# Mutating a nanobody against a sigma-70 region 2 protein

The target is an RNA polymerase sigma-70 region 2 domain-containing protein from Synechococcales.

Target sequence: MNPHAAANALALQHCDIAATVAGNISRRTGHPKEDLEQIAMLGIIQAARRYSPERGSFRPYARTYANGEVYHYLRDKGFLIKVPASWRELFARGQKLIRLGTDAAEVPERLGLNAERWREIAIACSQKVVACETPHYD

Starting nanobody, numbered sequentially rather than by an antibody scheme: EVQLVESGGGLVQPGGSLTLSCAASGFTFGYYFMAWYRQAPGKKRELVAAITDVGFRNYMDSVKGRFTISRDNAKNSVYLQMNSLRAEDTAVYYCARLPMNPGEYDSWGQGTLVTVSS

Co-folded model of the target and the binder:
Amino acid sequence: MNPHAAANALALQHCDIAATVAGNISRRTGHPKEDLEQIAMLGIIQAARRYSPERGSFRPYARTYANGEVYHYLRDKGFLIKVPASWRELFARGQKLIRLGTDAAEVPERLGLNAERWREIAIACSQKVVACETPHYD
Amino acid sequence: EVQLVESGGGLVQPGGSLTLSCAASGFTFGYYFMAWYRQAPGKKRELVAAITDVGFRNYMDSVKGRFTISRDNAKNSVYLQMNSLRAEDTAVYYCARLPMNPGEYDSWGQGTLVTVSS
């Protein structure tokens, strides 16, 4: 007999939380919803195994763990890119140059950057998360 | 030993505001999810707000838009900003450390009373 059968049943009754959490984070980060939903479901299972009725409603308790598990996964994979303030400033200067008529190909040189560095800054400041196609070590 | 000490409760009129604080010690604060619970007389304890180690915030529906949970890991502190208070918000509010490891249980403070009354 599975000693967690009741908790697993409770978690399965709330799969909609996993879909909602995964959808929200997928839109914010660009990571595929299907992958995040599986991870969010692991968080809901952990919440269900710890839950007791004296803690109040299960759903907000479970949502906290679902979000926590997904963000831990993304952080541990290095998929959450922190954008330094200096990069945000350079991106804003580059966008201003484009608004004022500078050819996009000339922006990196005008900022004192090579084209690859500018591309990295632009990707990071557009709030894209690197797609989950790279090897995973945890 | 885990210690959670709430403060900032009191008597307030409907529509008013309070800020609750929770000072934590005895554990690696930045590792844990933290929460505020409340319990009104004769009612079950309920989760009001929670905040993860990375700052994601979650709220019960009736307090969304009125309450804000925050944390300051440098000060080992959790806060609950309560605005637009209503009589139904009257309760003892508890700071809690949510379990993160197998075999752990929630840790709770002693609570701080919030009374919303004319």
């Amino acid at each position: 007999m599975n000693p967690h059968a009741a908790a697993n049943a409770l978690a399965l009754q709330h799969c909609d939380i996993a879909a909602t959490v995964a959808g929200n984070i997928s839109r914010r980060t660009g990571h595929p919803k299907e992958d995040l939903e599986q991870i969010a479901m692991l968080g809901i299972i952990q919440a269900a195994r710890r839950y007791s009725p004296e803690r109040g409603s299960f759903r907000p308790y479970a949502r906290t763990y679902a979000n926590g598990e997904v963000y831990h996964y993304l952080r541990d994979k290095g998929f959450l890119i922190k954008v330094p303030a200096s990069w945000r400033e350079l991106f804003a200067r580059g966008q201003k140059l484009i608004r004022l008529g500078t050819d996009a190909a000339e922006v990196p040189e005008r900022l004192g950057l090579n084209a690859e560095r500018w591309r990295e800054i632009a990707i990071a400041c557009s709030q894209k998360v690197v797609a989950c196609e790279t090897p995973h070590y945890d | 030993e885990v210690q959670l000490v709430e403060s900032g409760g009191g008597l307030v009129q409907p529509g008013g505001s309070l800020t609750l604080s929770c000072a934590a010690s005895g554990f690696t604060f930045g590792y844990y999810f933290m929460a505020w619970y409340r319990q009104a007389p004769g009612k079950k304890r309920e989760l009001v707000a929670a905040i993860t180690d990375v700052g994601f915030r979650n709220y019960m529906d009736s307090v969304k838009g009125r309450f804000t949970i925050s944390r300051d890991n440098a000060k080992n502190s959790v806060y609950l900003q309560m605005n637009s208070l209503r009589a139904e918000d009257t309760a003892v509010y508890y700071c809690a450390r949510l379990p993160m490891n197998p075999g752990e249980y929630d840790s709770w403070g002693q609570g701080t009373l919030v009374t919303v009354s004319s």

All structures and outcomes here are computed predictions, and none has been measured in the laboratory.

## 1. Glutamine in place of Asn58

The binder's Asn58, in CDR2, lies against target Arg63 and hydrogen-bonds to it, to Thr64 and to the Pro60 backbone. Glutamine here is predicted to be deleterious, so the starting design remains the current lead. The candidate has no reliable pose, but one extra methylene could plausibly push the amide out of register with its partners.

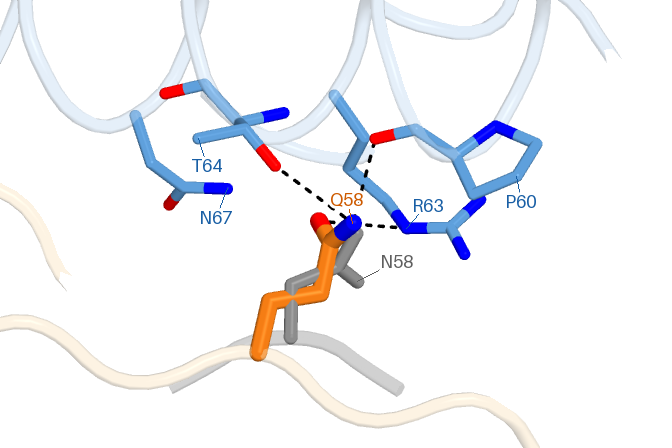
Glutamine in place of Asn58, with the old side chain gray, the new one orange, and target Pro60, Arg63, Thr64 and Asn67 blue. Each close-up shows one of several predicted models, with close polar atoms joined by dashes; only those that persist from model to model count as bonds in the text.

## 2. Glutamate in place of Asp53

Also in CDR2, Asp53 rests on and hydrogen-bonds to target His72, and forms a salt bridge with target Arg75. With glutamate, predicted affinity decreases and the mutation is dropped. The geometry is too uncertain to read; since the charge is unchanged, the longer reach is the likely problem.

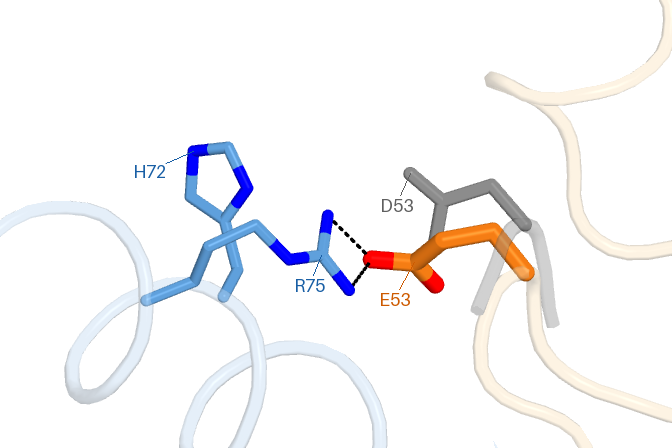
Glutamate in place of Asp53, beside target His72 and Arg75.

## 3. Aspartate in place of Asn58

This mutation puts a similarly sized carboxylate where the amide meets target Pro60, Arg63 and Thr64. The candidate comes out ahead in the prediction and becomes the current lead.

Asp58 trades the old hydrogen bonds for a salt bridge with Arg63. Nearby, the binder's Tyr59 backbone bonds to that arginine and its Val54 reaches target Arg75, while its Leu47 leaves target Pro60. Given the glutamine result, the site seems to reward complementary charge on a short side chain.

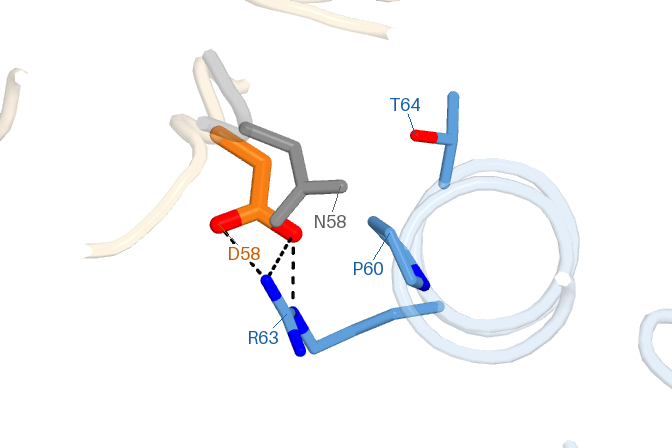
Aspartate in place of Asn58, with target Pro60, Arg63 and Thr64.

## 4. Valine in place of Tyr59, glutamine in place of Leu98, serine in place of Asp106

Tyr59 contacts target Arg63 through its own backbone. In CDR3, Leu98 lies against target Tyr65 and Asp106 pairs with target Arg55. The predicted effect of the trio is negative, and the current lead stands.

Gln98 and Ser106 both hydrogen-bond to Arg55, while Val59 only grazes Arg63 and the binder's Asp58 loses its packing there. The new bonds may be poor compensation for a hydrophobic contact and a salt bridge, though no mutation can be singled out.

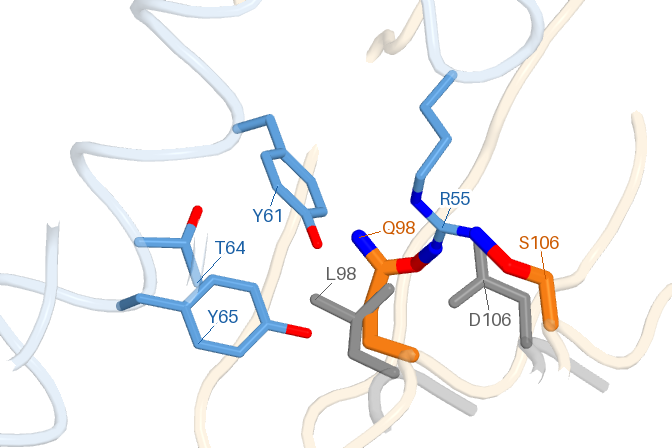
Glutamine in place of Leu98 and serine in place of Asp106, with target Arg55, Tyr61, Thr64 and Tyr65.

## 5. Isoleucine in place of both Thr52 and Phe56, lysine in place of Met100

In CDR2, Thr52 just brushes target Thr64 and Gly68, and Phe56 covers target Asn67 and Tyr71. The backbone of Met100, in CDR3, bonds to target Arg50. Predicted affinity increases, and all three mutations are carried forward.

Ile52 now sits against Gly68 and Tyr71, Ile56 keeps the Tyr71 contact, and Lys100 preserves the backbone bond; the binder's Val54 eases off target Arg75. Glycine leaves a hollow on a helix that isoleucine could fill, an attractive explanation that this combined change cannot prove.

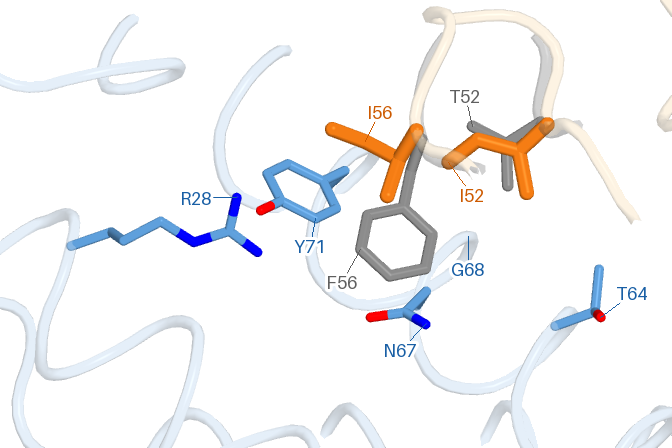
Isoleucine in place of Thr52 and Phe56, near target Thr64, Asn67, Gly68 and Tyr71.

## 6. Serine in place of Ala50

Ala50, in CDR2, rests on target Thr64. Serine is predicted to be beneficial and joins the current lead. It keeps the contact and adds a hydrogen bond to the threonine, probably supplying a polar partner with little extra bulk.

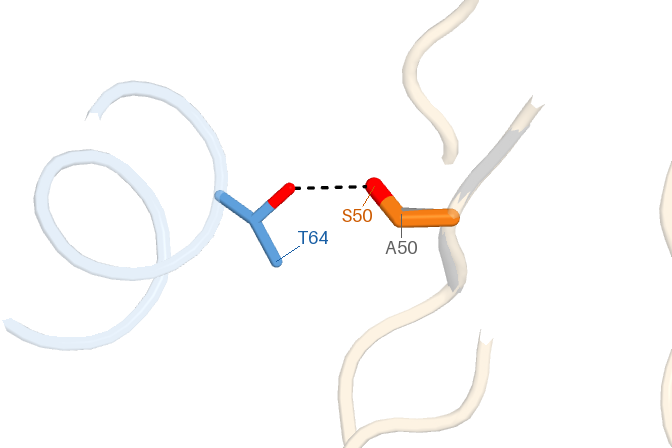
Serine in place of Ala50 beside target Thr64, with the old binder superposed on the new pose.

## 7. Asparagine in place of Asp53

In the current lead, Asp53 still touches and hydrogen-bonds to target His72, though it no longer bridges to target Arg75. The neutral amide comes out far behind in the prediction, so aspartate stays. Asn53 makes the same contacts, which therefore do not explain the loss. Longer-range attraction to Arg75 is one possible reason to need the charge.

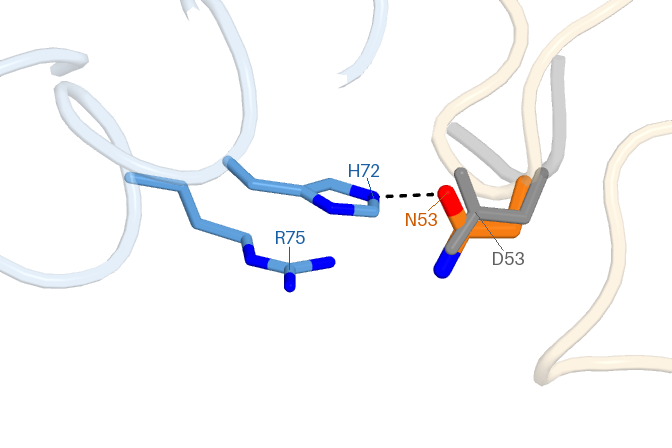
Asparagine in place of Asp53, with target His72 and Arg75.

## 8. Phenylalanine in place of Tyr59

The binder's Tyr59 now has only a glancing contact with target Arg63. Removing its hydroxyl is predicted to be neutral, and the current lead is unchanged. Phe59 bonds to Arg63 through its backbone, which suggests the hydroxyl contributes little.

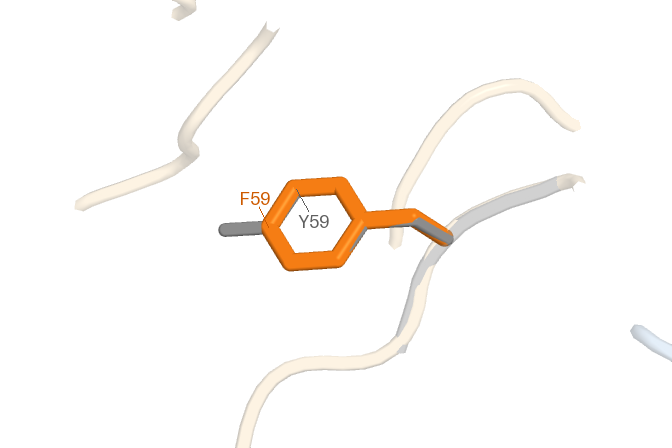
Phenylalanine in place of Tyr59, with the old binder superposed on the new pose.

## 9. Phenylalanine in place of Asp58, arginine in place of Tyr59, isoleucine in place of Leu98

Asp58 holds the salt bridge to target Arg63, Tyr59 skims the same arginine, and Leu98 meets target Tyr65. Predicted affinity decreases sharply, and nothing is kept. No dependable pose emerges, but removing an acid and adding a positive charge near Arg63 is a plausible cause. The share due to Ile98 is unknown.

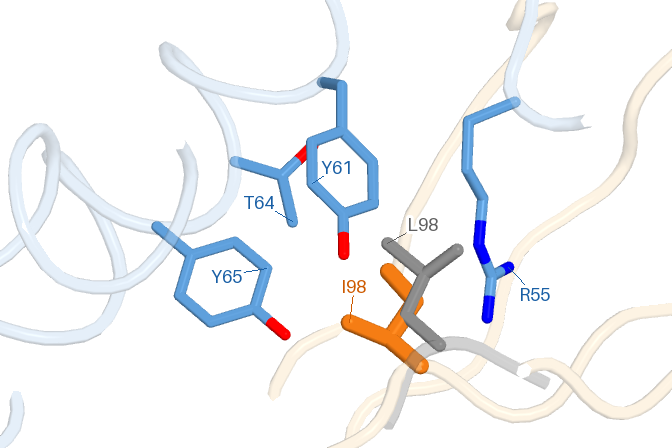
Isoleucine in place of Leu98, with target Arg55, Tyr61, Thr64 and Tyr65.

## 10. Alanine in place of Val54, aspartate in place of both Tyr59 and Leu98

Val54 lightly touches target Tyr71, Arg75 and Cys132, and Tyr59 is similarly peripheral at target Arg63. Leu98 sits directly on target Tyr65. The predicted effect is strongly negative, leaving the current lead in place. The complex cannot be placed with confidence; a carboxylate at a hydrophobic contact makes Asp98 a suspect, although the other mutations may contribute.

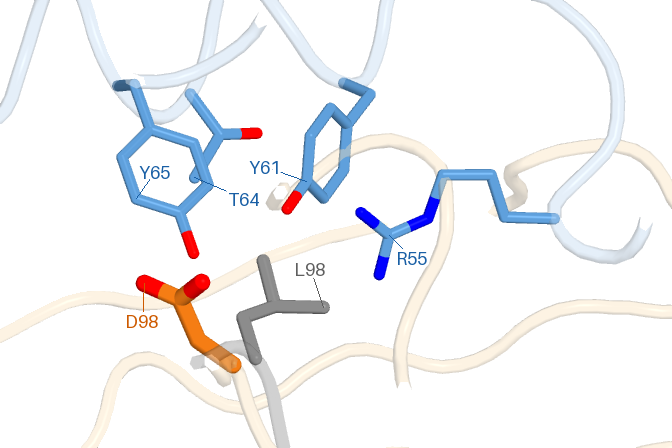
Aspartate in place of Leu98, overlaid on the earlier pose, with target Arg55, Tyr61, Thr64 and Tyr65.

## 11. Alanine in place of Phe33, leucine in place of Ile56, glutamine in place of Asp106

Phe33, in CDR1, spans target Tyr65, Gly68 and His72. Ile56 leans on target Tyr71, and Asp106 pairs with target Arg55. This candidate falls far behind in the prediction and is discarded. Without a trustworthy pose, one can only infer that losing a ring lying along the helix is costly, perhaps compounded by the other changes.

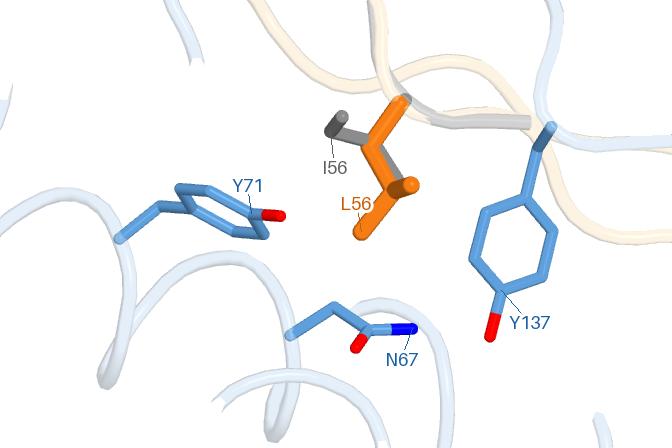
Leucine in place of Ile56, near target Asn67, Tyr71 and Tyr137.

## 12. Valine in place of Ile52, phenylalanine in place of Ile56, asparagine in place of Asp58

Both isoleucines contact target Tyr71, Ile52 also covers target Gly68, and Asp58 bridges to target Arg63. The combination is predicted to be strongly deleterious and is not adopted.

Val52 keeps its partners, and Phe56 spreads over target Ile25, Asn67, Val70 and Tyr71. However, Asn58 has hydrogen bonds instead of the salt bridge, the binder's Asp53 shifts from target His72 to Tyr71, and its Leu47 leaves target Tyr61. Broader packing apparently does not make up for these changes.

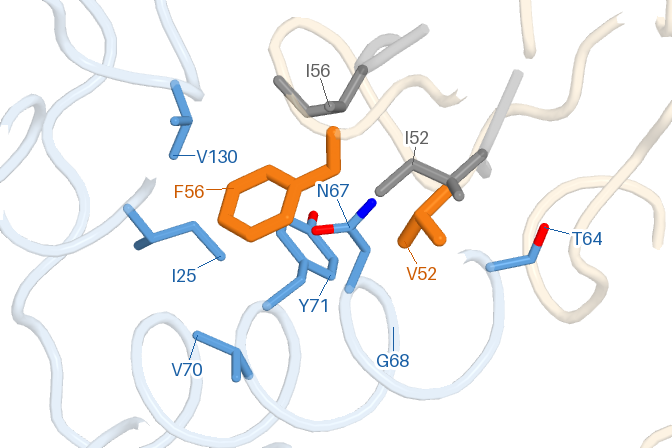
Phenylalanine in place of Ile56 and valine in place of Ile52, near target Ile25, Asn67, Gly68, Val70 and Tyr71.

## 13. Glutamine in place of Asp106

Asp106 lies against target Arg55 and forms a salt bridge with it. Predicted affinity is essentially unchanged, and the current lead keeps aspartate. Gln106 retains the packing without the charge, so this bridge looks dispensable. That points toward the mutations at 33 or 56 as the trouble in candidate 11.

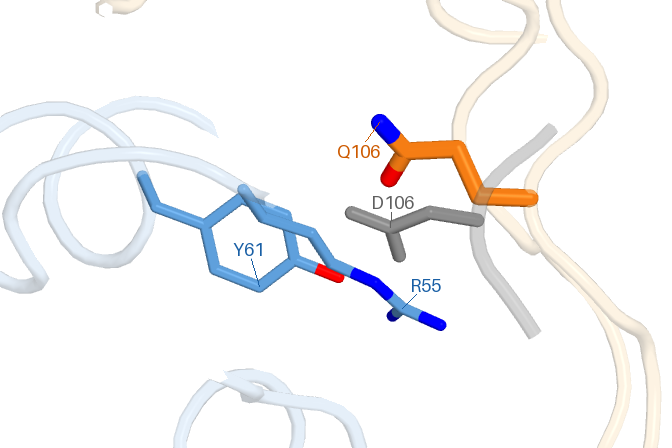
Glutamine in place of Asp106, with target Arg55 and Tyr61.

## 14. Leucine in place of Pro99

Pro99, in CDR3, touches target Arg50 and bonds through its backbone to target Tyr65. The predicted effect is neutral, so proline stays.

Leucine preserves both contacts, suggesting the proline ring is not essential. The binder's Tyr37 and Arg97 gain hydrogen bonds with target Arg55, while its Asp106 loses packing there and approaches the like-charged target Glu54. These shifts may cancel.

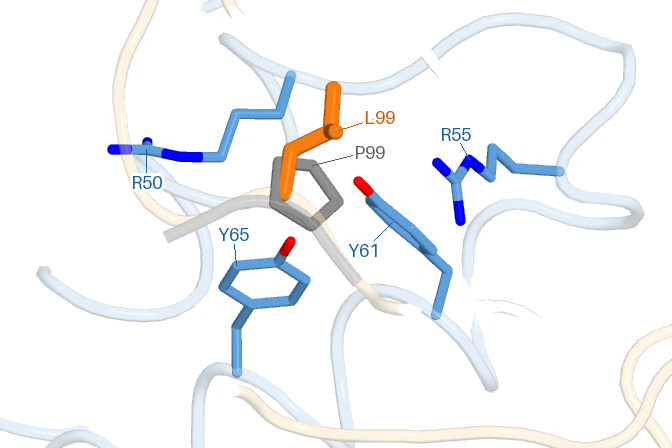
Leucine in place of Pro99, with target Arg50, Arg55, Tyr61 and Tyr65.

## 15. Threonine in place of Ile52, phenylalanine in place of Ile56, tyrosine in place of Pro99

The isoleucines covering target Gly68 and Tyr71 revert to the starting residues, and an aromatic ring replaces the proline beside target Arg50 and Tyr65. Predicted affinity decreases greatly, and the current lead holds.

Thr52 hardly reaches the helix, while Phe56 regains target Asn67. Tyr99 adds contacts with target Gln46 and Tyr65, but the binder's Lys100 loses its backbone bond to Arg50. Looser packing at 52, bulk at 99, or both could be responsible.

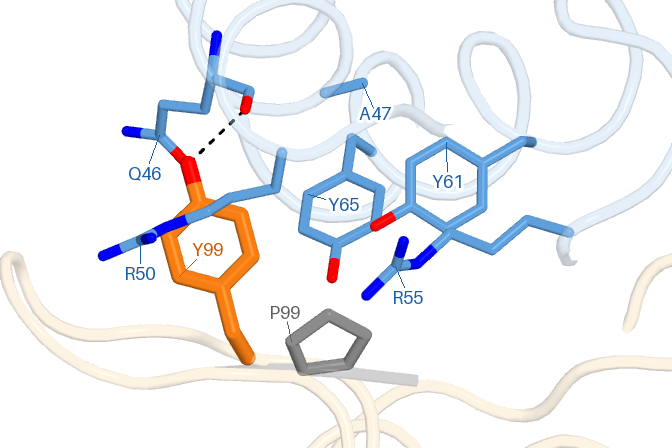
Tyrosine in place of Pro99, near target Gln46, Arg50 and Tyr65.

## 16. Tryptophan in place of Phe33

This mutation enlarges the ring lying across target Tyr65, Gly68 and His72. It comes out far behind in the prediction, and phenylalanine is retained. Trp33 touches the same residues, so the contacts offer no explanation; the indole may simply fit this surface less well.

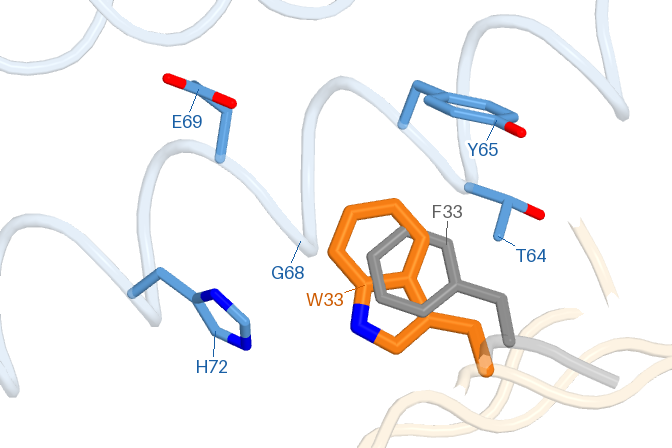
Tryptophan in place of Phe33, with target Thr64, Tyr65, Gly68, Glu69 and His72.

## What the predictions favor

The best design is candidate 6, carrying Ser50, Ile52, Ile56, Asp58 and Lys100. It comes out far ahead of the start in the prediction, with moderate confidence in its modelled interface.

Final sequence: EVQLVESGGGLVQPGGSLTLSCAASGFTFGYYFMAWYRQAPGKKRELVASIIDVGIRDYMDSVKGRFTISRDNAKNSVYLQMNSLRAEDTAVYYCARLPKNPGEYDSWGQGTLVTVSS

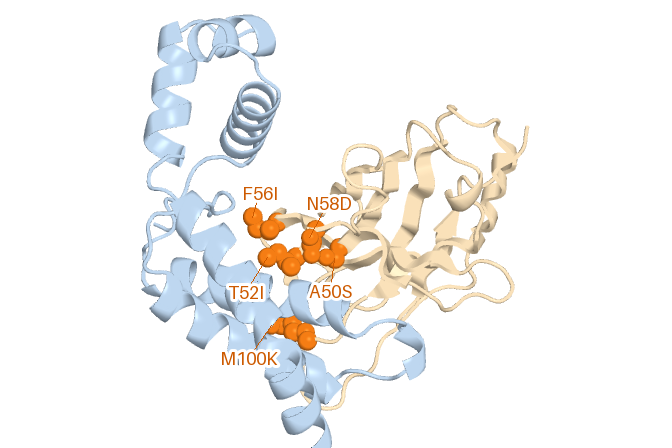
The final complex, with the target pale blue, the binder pale orange, and side chains that differ from the start as orange spheres.

The predictions favor a binder closely fitted to the target helix from Pro60 to His72. Its polar side chains are short: aspartate at 58 for target Arg63, serine at 50 for target Thr64, and aspartate at 53 by target His72, where both length and charge appear to matter.

For packing, they favor phenylalanine at binder position 33. Isoleucines at 52 and 56 around target Gly68 and Tyr71, and leucine at 98 on target Tyr65, also look suitable, though that evidence comes only from combined mutations. Binder positions 59, 99 and 106 are more forgiving, accepting phenylalanine, leucine and glutamine respectively.

The predictions argue against lengthening or neutralizing the acids at 53 and 58, enlarging the ring at 33 and, more tentatively, removing that ring or making 98 polar. Extra contacts alone do not reliably raise predicted affinity.